An arginine on a loop of the target offers a binder a positive charge and a long side chain rich in hydrogen-bond donors. The target is a transposase IS200-like domain-containing protein from Planctomycetia, and our minibinder has 91 residues.

Target sequence: MPQSLSQVWIHLVFSTKERRPFLKDEPFREEMFRMLSHHVKESKCVNASVGGHIDHVHLLIGLSRTISIAKLVENIKTETSKWAKTTVGGTSLFSWQSGYGVFSVSHSKRGEVDEYIRNQHQHHDKLSFQDEFRTICIRHDIEIDERYVWD

Starting binder: MRWRLMFYVGRVGDNLVLTVILESDDGKHAYELNQFRDEDTGEYVVEVRRYVGDLKETGELTKVEEREASFKSRLAALEYAASVIKEIKAQ

The two are predicted to dock like this:
Amino acid sequence: MPQSLSQVWIHLVFSTKERRPFLKDEPFREEMFRMLSHHVKESKCVNASVGGHIDHVHLLIGLSRTISIAKLVENIKTETSKWAKTTVGGTSLFSWQSGYGVFSVSHSKRGEVDEYIRNQHQHHDKLSFQDEFRTICIRHDIEIDERYVWD
Amino acid sequence: MRWRLMFYVGRVGDNLVLTVILESDDGKHAYELNQFRDEDTGEYVVEVRRYVGDLKETGELTKVEEREASFKSRLAALEYAASVIKEIKAQ
């Protein structure tokens, strides 16, 4: 039997629609993190960590070789949005932005990214999601178009 | 009709965005009021979005109407938004 091996780690980042603070309620936000993790696992991927703040989320994901990044993101956004619209603490108007940022993570850097994700509450006293996202893009040498990247 | 009111304060860039969401208890109606300052004119905008559907049947509500009004002062915008909320809740 042939063996196909993969170990692909990604840092996935996206916001609520228009950065509305739909995640401001801490119990609801914590349950959203559990729902995100659940649907990553339902997509046969590994969720190593999830965090975020009032208007965005970060995930560290071990990507399955059997699913595209686009399909994984579609699955988790669709399912968590459905849940958020009907659950106590949520709103019928909940939605995610259409876009997302996804960045490769070397195996040796997983610990640093995991720690960064776990400390999101501390980082966002004065730092906006947009400033954080711009910084990540600069580190990955990715040029953004401000007119569209926040959609 | 009974309405659940939710209130959010957020930022888009340096602009404060105030959002009020009204949801009918039957899951068929919602309104979204967004208040912010227009960067080009310096005026205070109240955006009103109306949604209809059947959350229980289809899992979604669809935007069917969107209108806005602009004001030279934040107080005038707040008063307008309050009047719109009163109107919605009287339905």

Every structure here is a prediction, and every verdict on binding is computed from those structures rather than measured.

The binder's sheet faces two target loops, one holding that arginine, Arg20, and the other Thr91, Ser92 and Leu93. Each step makes one replacement in the template, meaning the best design up to that point.

## Step 1: position 32

The mutant is glutamate 32 to tyrosine, and its predicted classification is affinity-reducing. On binder strand 3, Glu32 forms a salt bridge with target Arg20, though it also lies near the like-charged target Glu18. The variant cannot be placed reliably, and the template stands. Losing the bridge probably costs more than easing the repulsion gains.

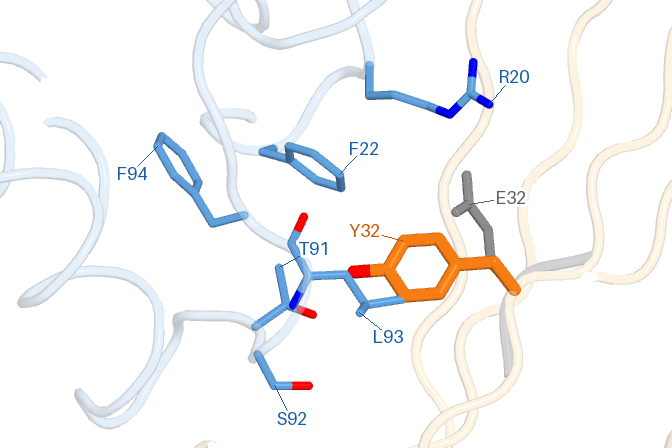
Glutamate 32 to tyrosine, overlaid on the template's pose near target Arg20 and Leu93, with the old side chain gray, the new one orange and target residues blue. Only one of the repeated predictions is pictured each time, with dashes for its possible hydrogen bonds; a bond that most other predictions lack is treated as absent in the text.

## Step 2: position 49

Following arginine 49 to glutamine, the target is predicted to be bound less well than by the template. Arg49, on strand 4, mirrors its neighbor Glu32: it pairs with target Glu18 while sitting near the like charge of target Arg20. Neutral glutamine cannot form that salt bridge, which may explain why no dependable pose emerges. Arg49 stays.

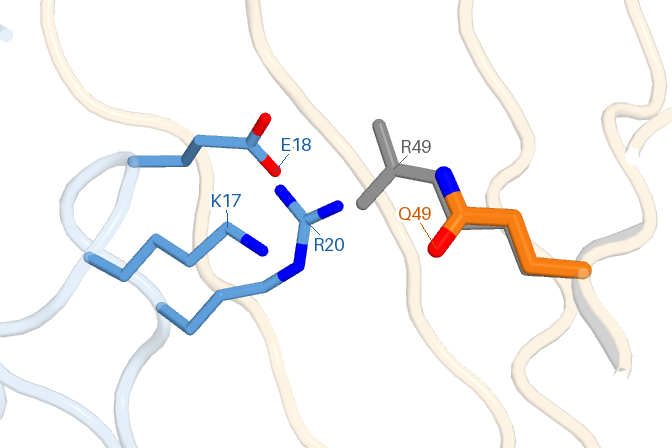
Arginine 49 to glutamine, overlaid on the template's pose near target Glu18 and Arg20.

## Step 3: position 51

Were the binder to take on tyrosine 51 to alanine, the expected result would be a loss of binding. The strand 4 tyrosine rests against target Leu93, while the variant's placement is uncertain. A methyl group presumably cannot cover leucine as an aromatic ring does, and we keep Tyr51.

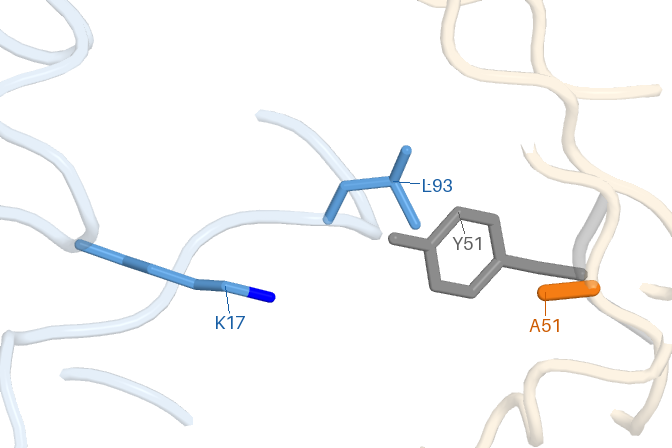
Tyrosine 51 to alanine, overlaid on the template's pose near target Leu93.

## Step 4: position 4

Arginine 4 to tryptophan is classed by the prediction as affinity-reducing. Arg4, on strand 1, only grazes target Gly90, and the variant has no trustworthy pose. So faint a contact does not explain the loss. The template is unchanged.

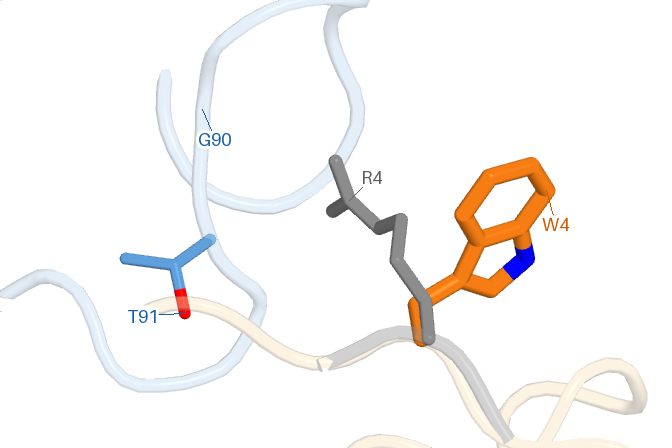
Arginine 4 to tryptophan, overlaid on the template's pose near target Gly90 and Thr91.

## Step 5: position 8

After tyrosine 8 to glutamate, the modelled binder holds the target less well than the template does. From strand 1, Tyr8 lies against target Pro21, Phe22 and Lys24. Glutamate might pair with the lysine, but the model finds no convincing arrangement. The proline and phenylalanine likely suit a ring better than a carboxylate, and Tyr8 remains.

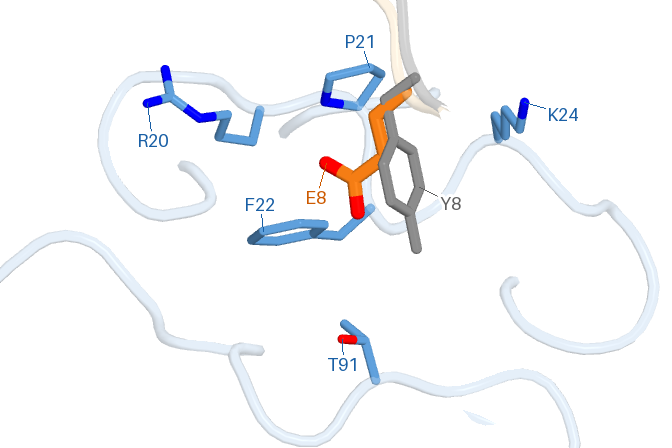
Tyrosine 8 to glutamate, overlaid on the template's pose near target Pro21, Phe22 and Lys24.

## Step 6: position 6

With methionine 6 to threonine, the predicted result is an improvement in binding. Met6, on strand 1, leans on target Thr91, whereas Thr6 makes no lasting contact with the target. Elsewhere, binder Thr19 gains a hydrogen bond to target Arg20. The benefit therefore seems indirect: a shorter side chain may let the surfaces settle differently. This variant becomes the template.

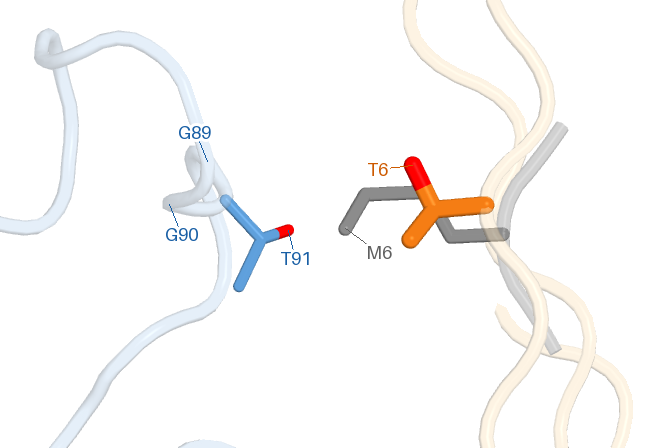
Methionine 6 to threonine, near target Gly90 and Thr91.

## Step 7: position 49

For the mutant arginine 49 to alanine, the computed classification is affinity-reducing. Alanine no longer engages the target, so the salt bridge to target Glu18 goes, and binder Thr19 loses its bond to target Arg20. In exchange, binder Leu55 meets target Thr86, and binder Glu32 is no longer close to Glu18. Together with glutamine, this suggests that the positive charge is useful here. We retain Arg49.

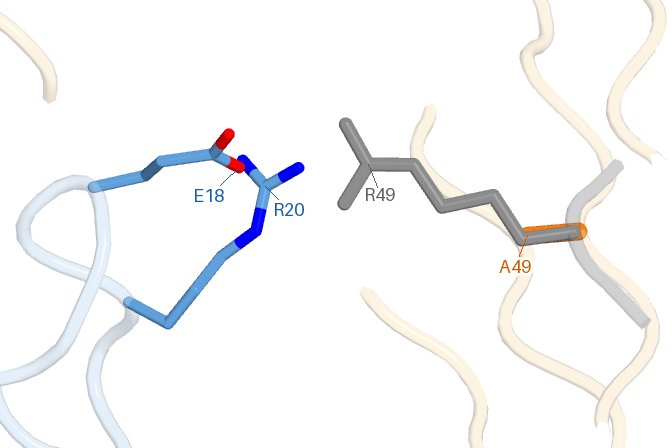
Arginine 49 to alanine, near target Glu18 and Arg20.

## Step 8: position 60

Following glutamate 60 to tryptophan, the target is expected to be bound far less well than by the template. Glu60 sits in a binder loop and just brushes Lys85 on a target helix. The variant yields no reliable pose and is dropped. Opposite charges can attract without close contact, but the contacts alone do not account for so large a loss.

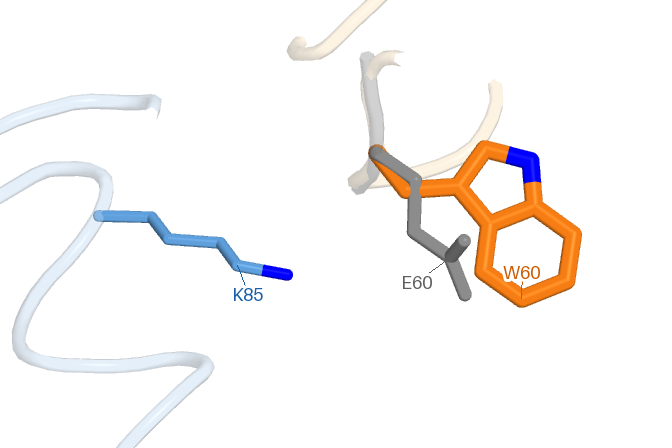
Glutamate 60 to tryptophan, overlaid on the template's pose near target Lys85.

## Step 9: position 19

Were the binder to adopt threonine 19 to glutamate, the predicted result would be a large loss of binding. Thr19, on strand 2, hydrogen-bonds to target Arg20. An acid looks like a natural partner for arginine, yet the variant finds no secure placement. Perhaps it is too long, or crowds the negative charge that binder Glu32 already brings. Thr19 stays.

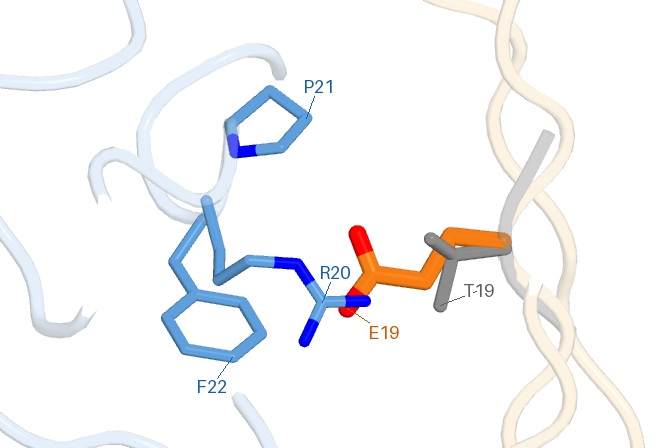
Threonine 19 to glutamate, overlaid on the template's pose near target Arg20, Pro21 and Phe22.

## Step 10: position 23

The prediction classes glutamate 23 to valine as strongly affinity-reducing. Glu23, on strand 2, touches target Thr91 and hydrogen-bonds to both the side chain and backbone of target Ser92. Valine's side chain cannot accept hydrogen bonds, a likely reason the complex becomes uncertain. The replacement is set aside.

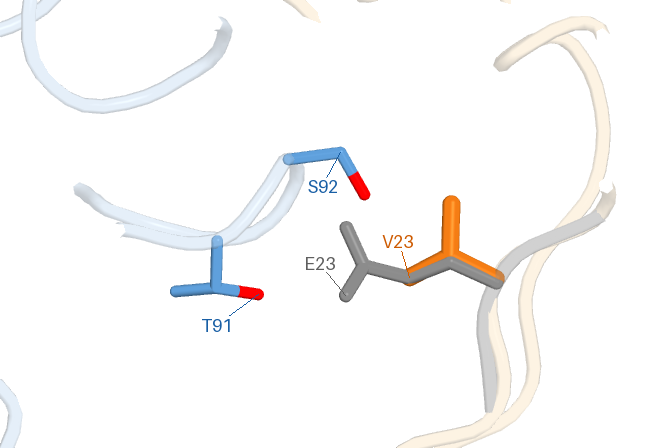
Glutamate 23 to valine, overlaid on the template's pose near target Thr91 and Ser92.

## Step 11: position 23

Following glutamate 23 to aspartate, the target is predicted to be bound far better than by the template. Asp23 keeps the bonds to target Ser92, adds one to target Thr91, and nestles against both. The same carboxylate on a shorter arm apparently fits this loop more closely.

The wider interface shifts too. Binder Tyr8 now hydrogen-bonds to target Arg20, while binder Thr19 no longer does. Binder Glu32 takes over from Ala30 against target Leu93 and loses its close approach to target Glu18, and the backbone of binder Gly59 bonds to target Lys85. Asp23 joins Thr6 in the template.

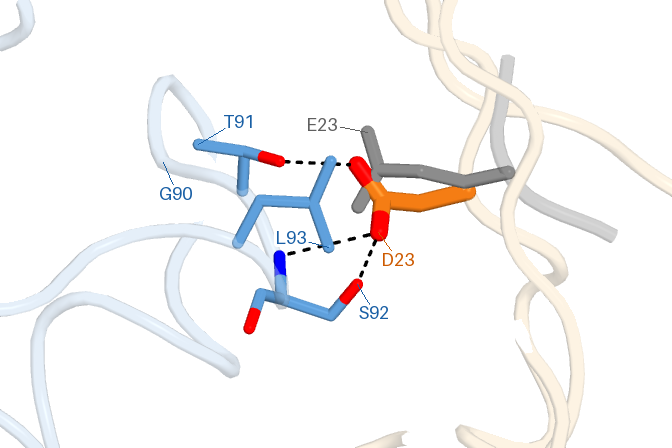
Glutamate 23 to aspartate, near target Thr91, Ser92 and Leu93.

## Step 12: position 21

Should the binder take on isoleucine 21 to leucine, the modelled result would be a large loss of binding. On strand 2, Ile21 contacts target Thr91 and Leu93, but leucine reaches only Thr91. Binder Glu32 also loses Leu93, although binder Ala30 regains it. Since these side chains are isomers, the position of the branch probably matters more than bulk. We keep isoleucine.

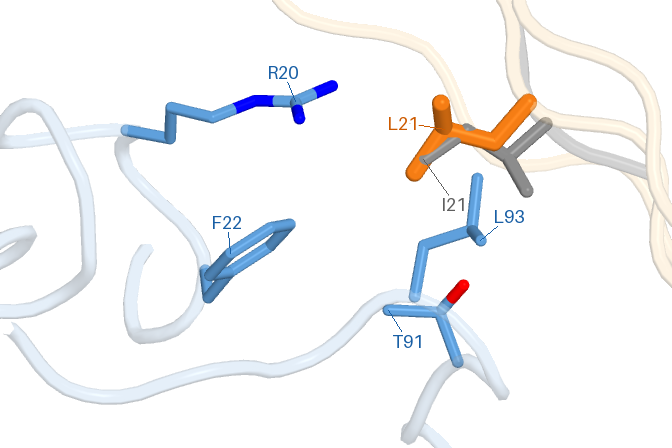
Isoleucine 21 to leucine, near target Thr91 and Leu93.

## Step 13: position 10

The mutant glycine 10 to methionine has a predicted classification of affinity-enhancing. Gly10, on strand 1, scarcely reaches target Pro21. Methionine lies along target Arg19, Arg20 and Pro21, though binder Ile21 gives up its contact with target Thr91. The flexible nonpolar chain plausibly fills empty space beside the proline ring and the arginines' hydrocarbon stems. Met10 enters the template.

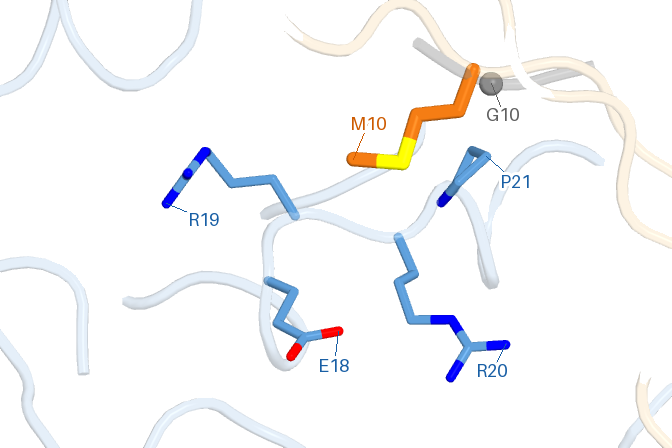
Glycine 10 to methionine, near target Arg19, Arg20 and Pro21.

## Step 14: position 30

After alanine 30 to asparagine, the target is expected to be held far more weakly than by the template. Ala30, on strand 3, only skims target Ser92 and Leu93, and the variant cannot be positioned with confidence. There may be little room for a larger, polar group beside the leucine. Ala30 stays.

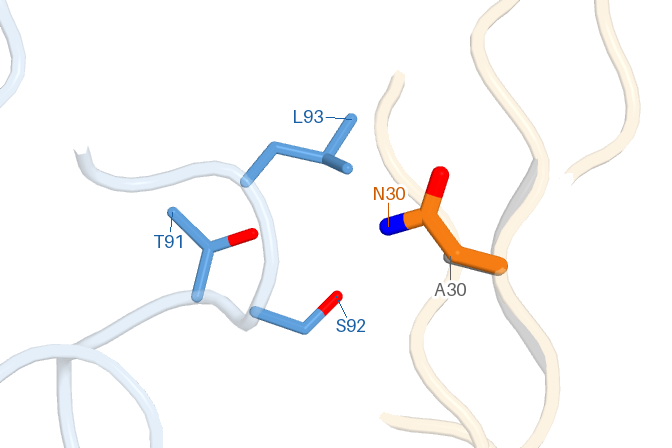
Alanine 30 to asparagine, overlaid on the template's pose near target Ser92 and Leu93.

## Step 15: position 32

Were the binder to take on glutamate 32 to tryptophan, the computed result would be a large loss of binding. Glu32 now both pairs with target Arg20 and touches target Leu93. As with tyrosine, no dependable pose appears, suggesting that a bulky ring cannot stand in for the acid. The template keeps Glu32.

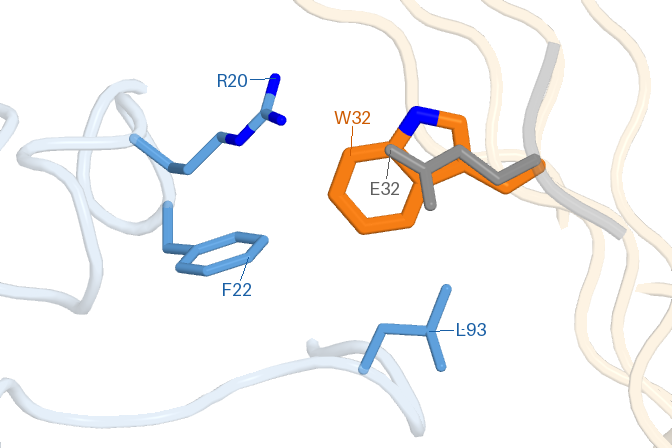
Glutamate 32 to tryptophan, near target Arg20, Phe22 and Leu93.

## Step 16: position 30

Alanine 30 to threonine is predicted to be strongly affinity-reducing. Alanine's light touch on target Ser92 and Leu93 again gives way to an uncertain complex. Threonine generally suits strands, but like asparagine it adds size and polarity, and either could be the problem. Alanine is retained.

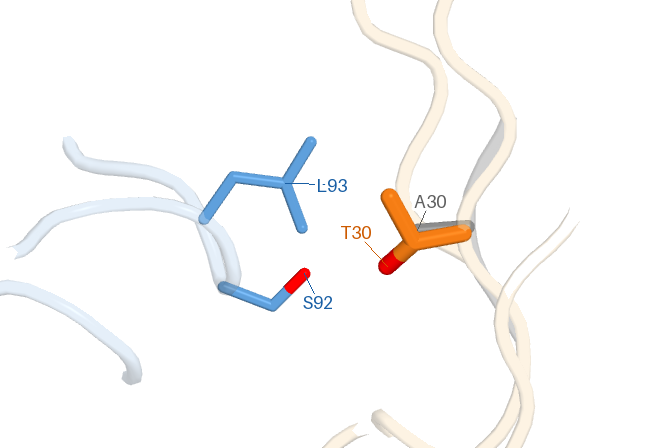
Alanine 30 to threonine, overlaid on the template's pose near target Ser92 and Leu93.

## What the target asks of a binder

The best design overall carries methionine 6 to threonine, glycine 10 to methionine and glutamate 23 to aspartate. Its interface is modelled with confidence, and it is predicted to bind far better than the start.

Final binder: MRWRLTFYVMRVGDNLVLTVILDSDDGKHAYELNQFRDEDTGEYVVEVRRYVGDLKETGELTKVEEREASFKSRLAALEYAASVIKEIKAQ

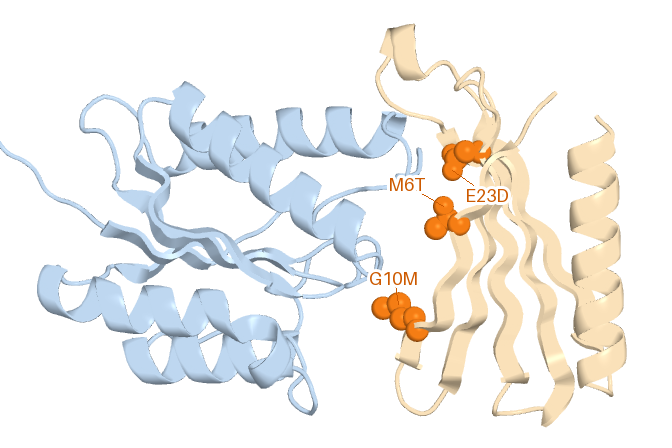
The whole final complex, with the target pale blue, the binder pale orange and the side chains that differ from the start as orange spheres.

Around target Arg20, the predictions favor an acid at binder position 32, a tyrosine at 8 that bonds to the arginine and covers target Pro21 and Phe22, and a flexible nonpolar chain at 10. They also prefer arginine at 49 to the neutral residues tried, although its salt bridge is not among the final contacts.

At the other target loop, they favor a short acid at binder position 23 to hydrogen-bond with Thr91 and Ser92, and isoleucine at 21 and tyrosine at 51 to cover Leu93. From the binder's loop, Leu55 and Leu61 rest against target Ser92 and the Gly59 backbone bonds to target Lys85, though none of these is tested by replacement. Threonine is preferred to methionine at binder position 6, and alanine to larger polar residues at 30.

The predictions argue against bulky rings at binder positions 4, 32 and 60, glutamate at 8 or 19, valine at 23, alanine at 51, and even the seemingly conservative leucine at 21.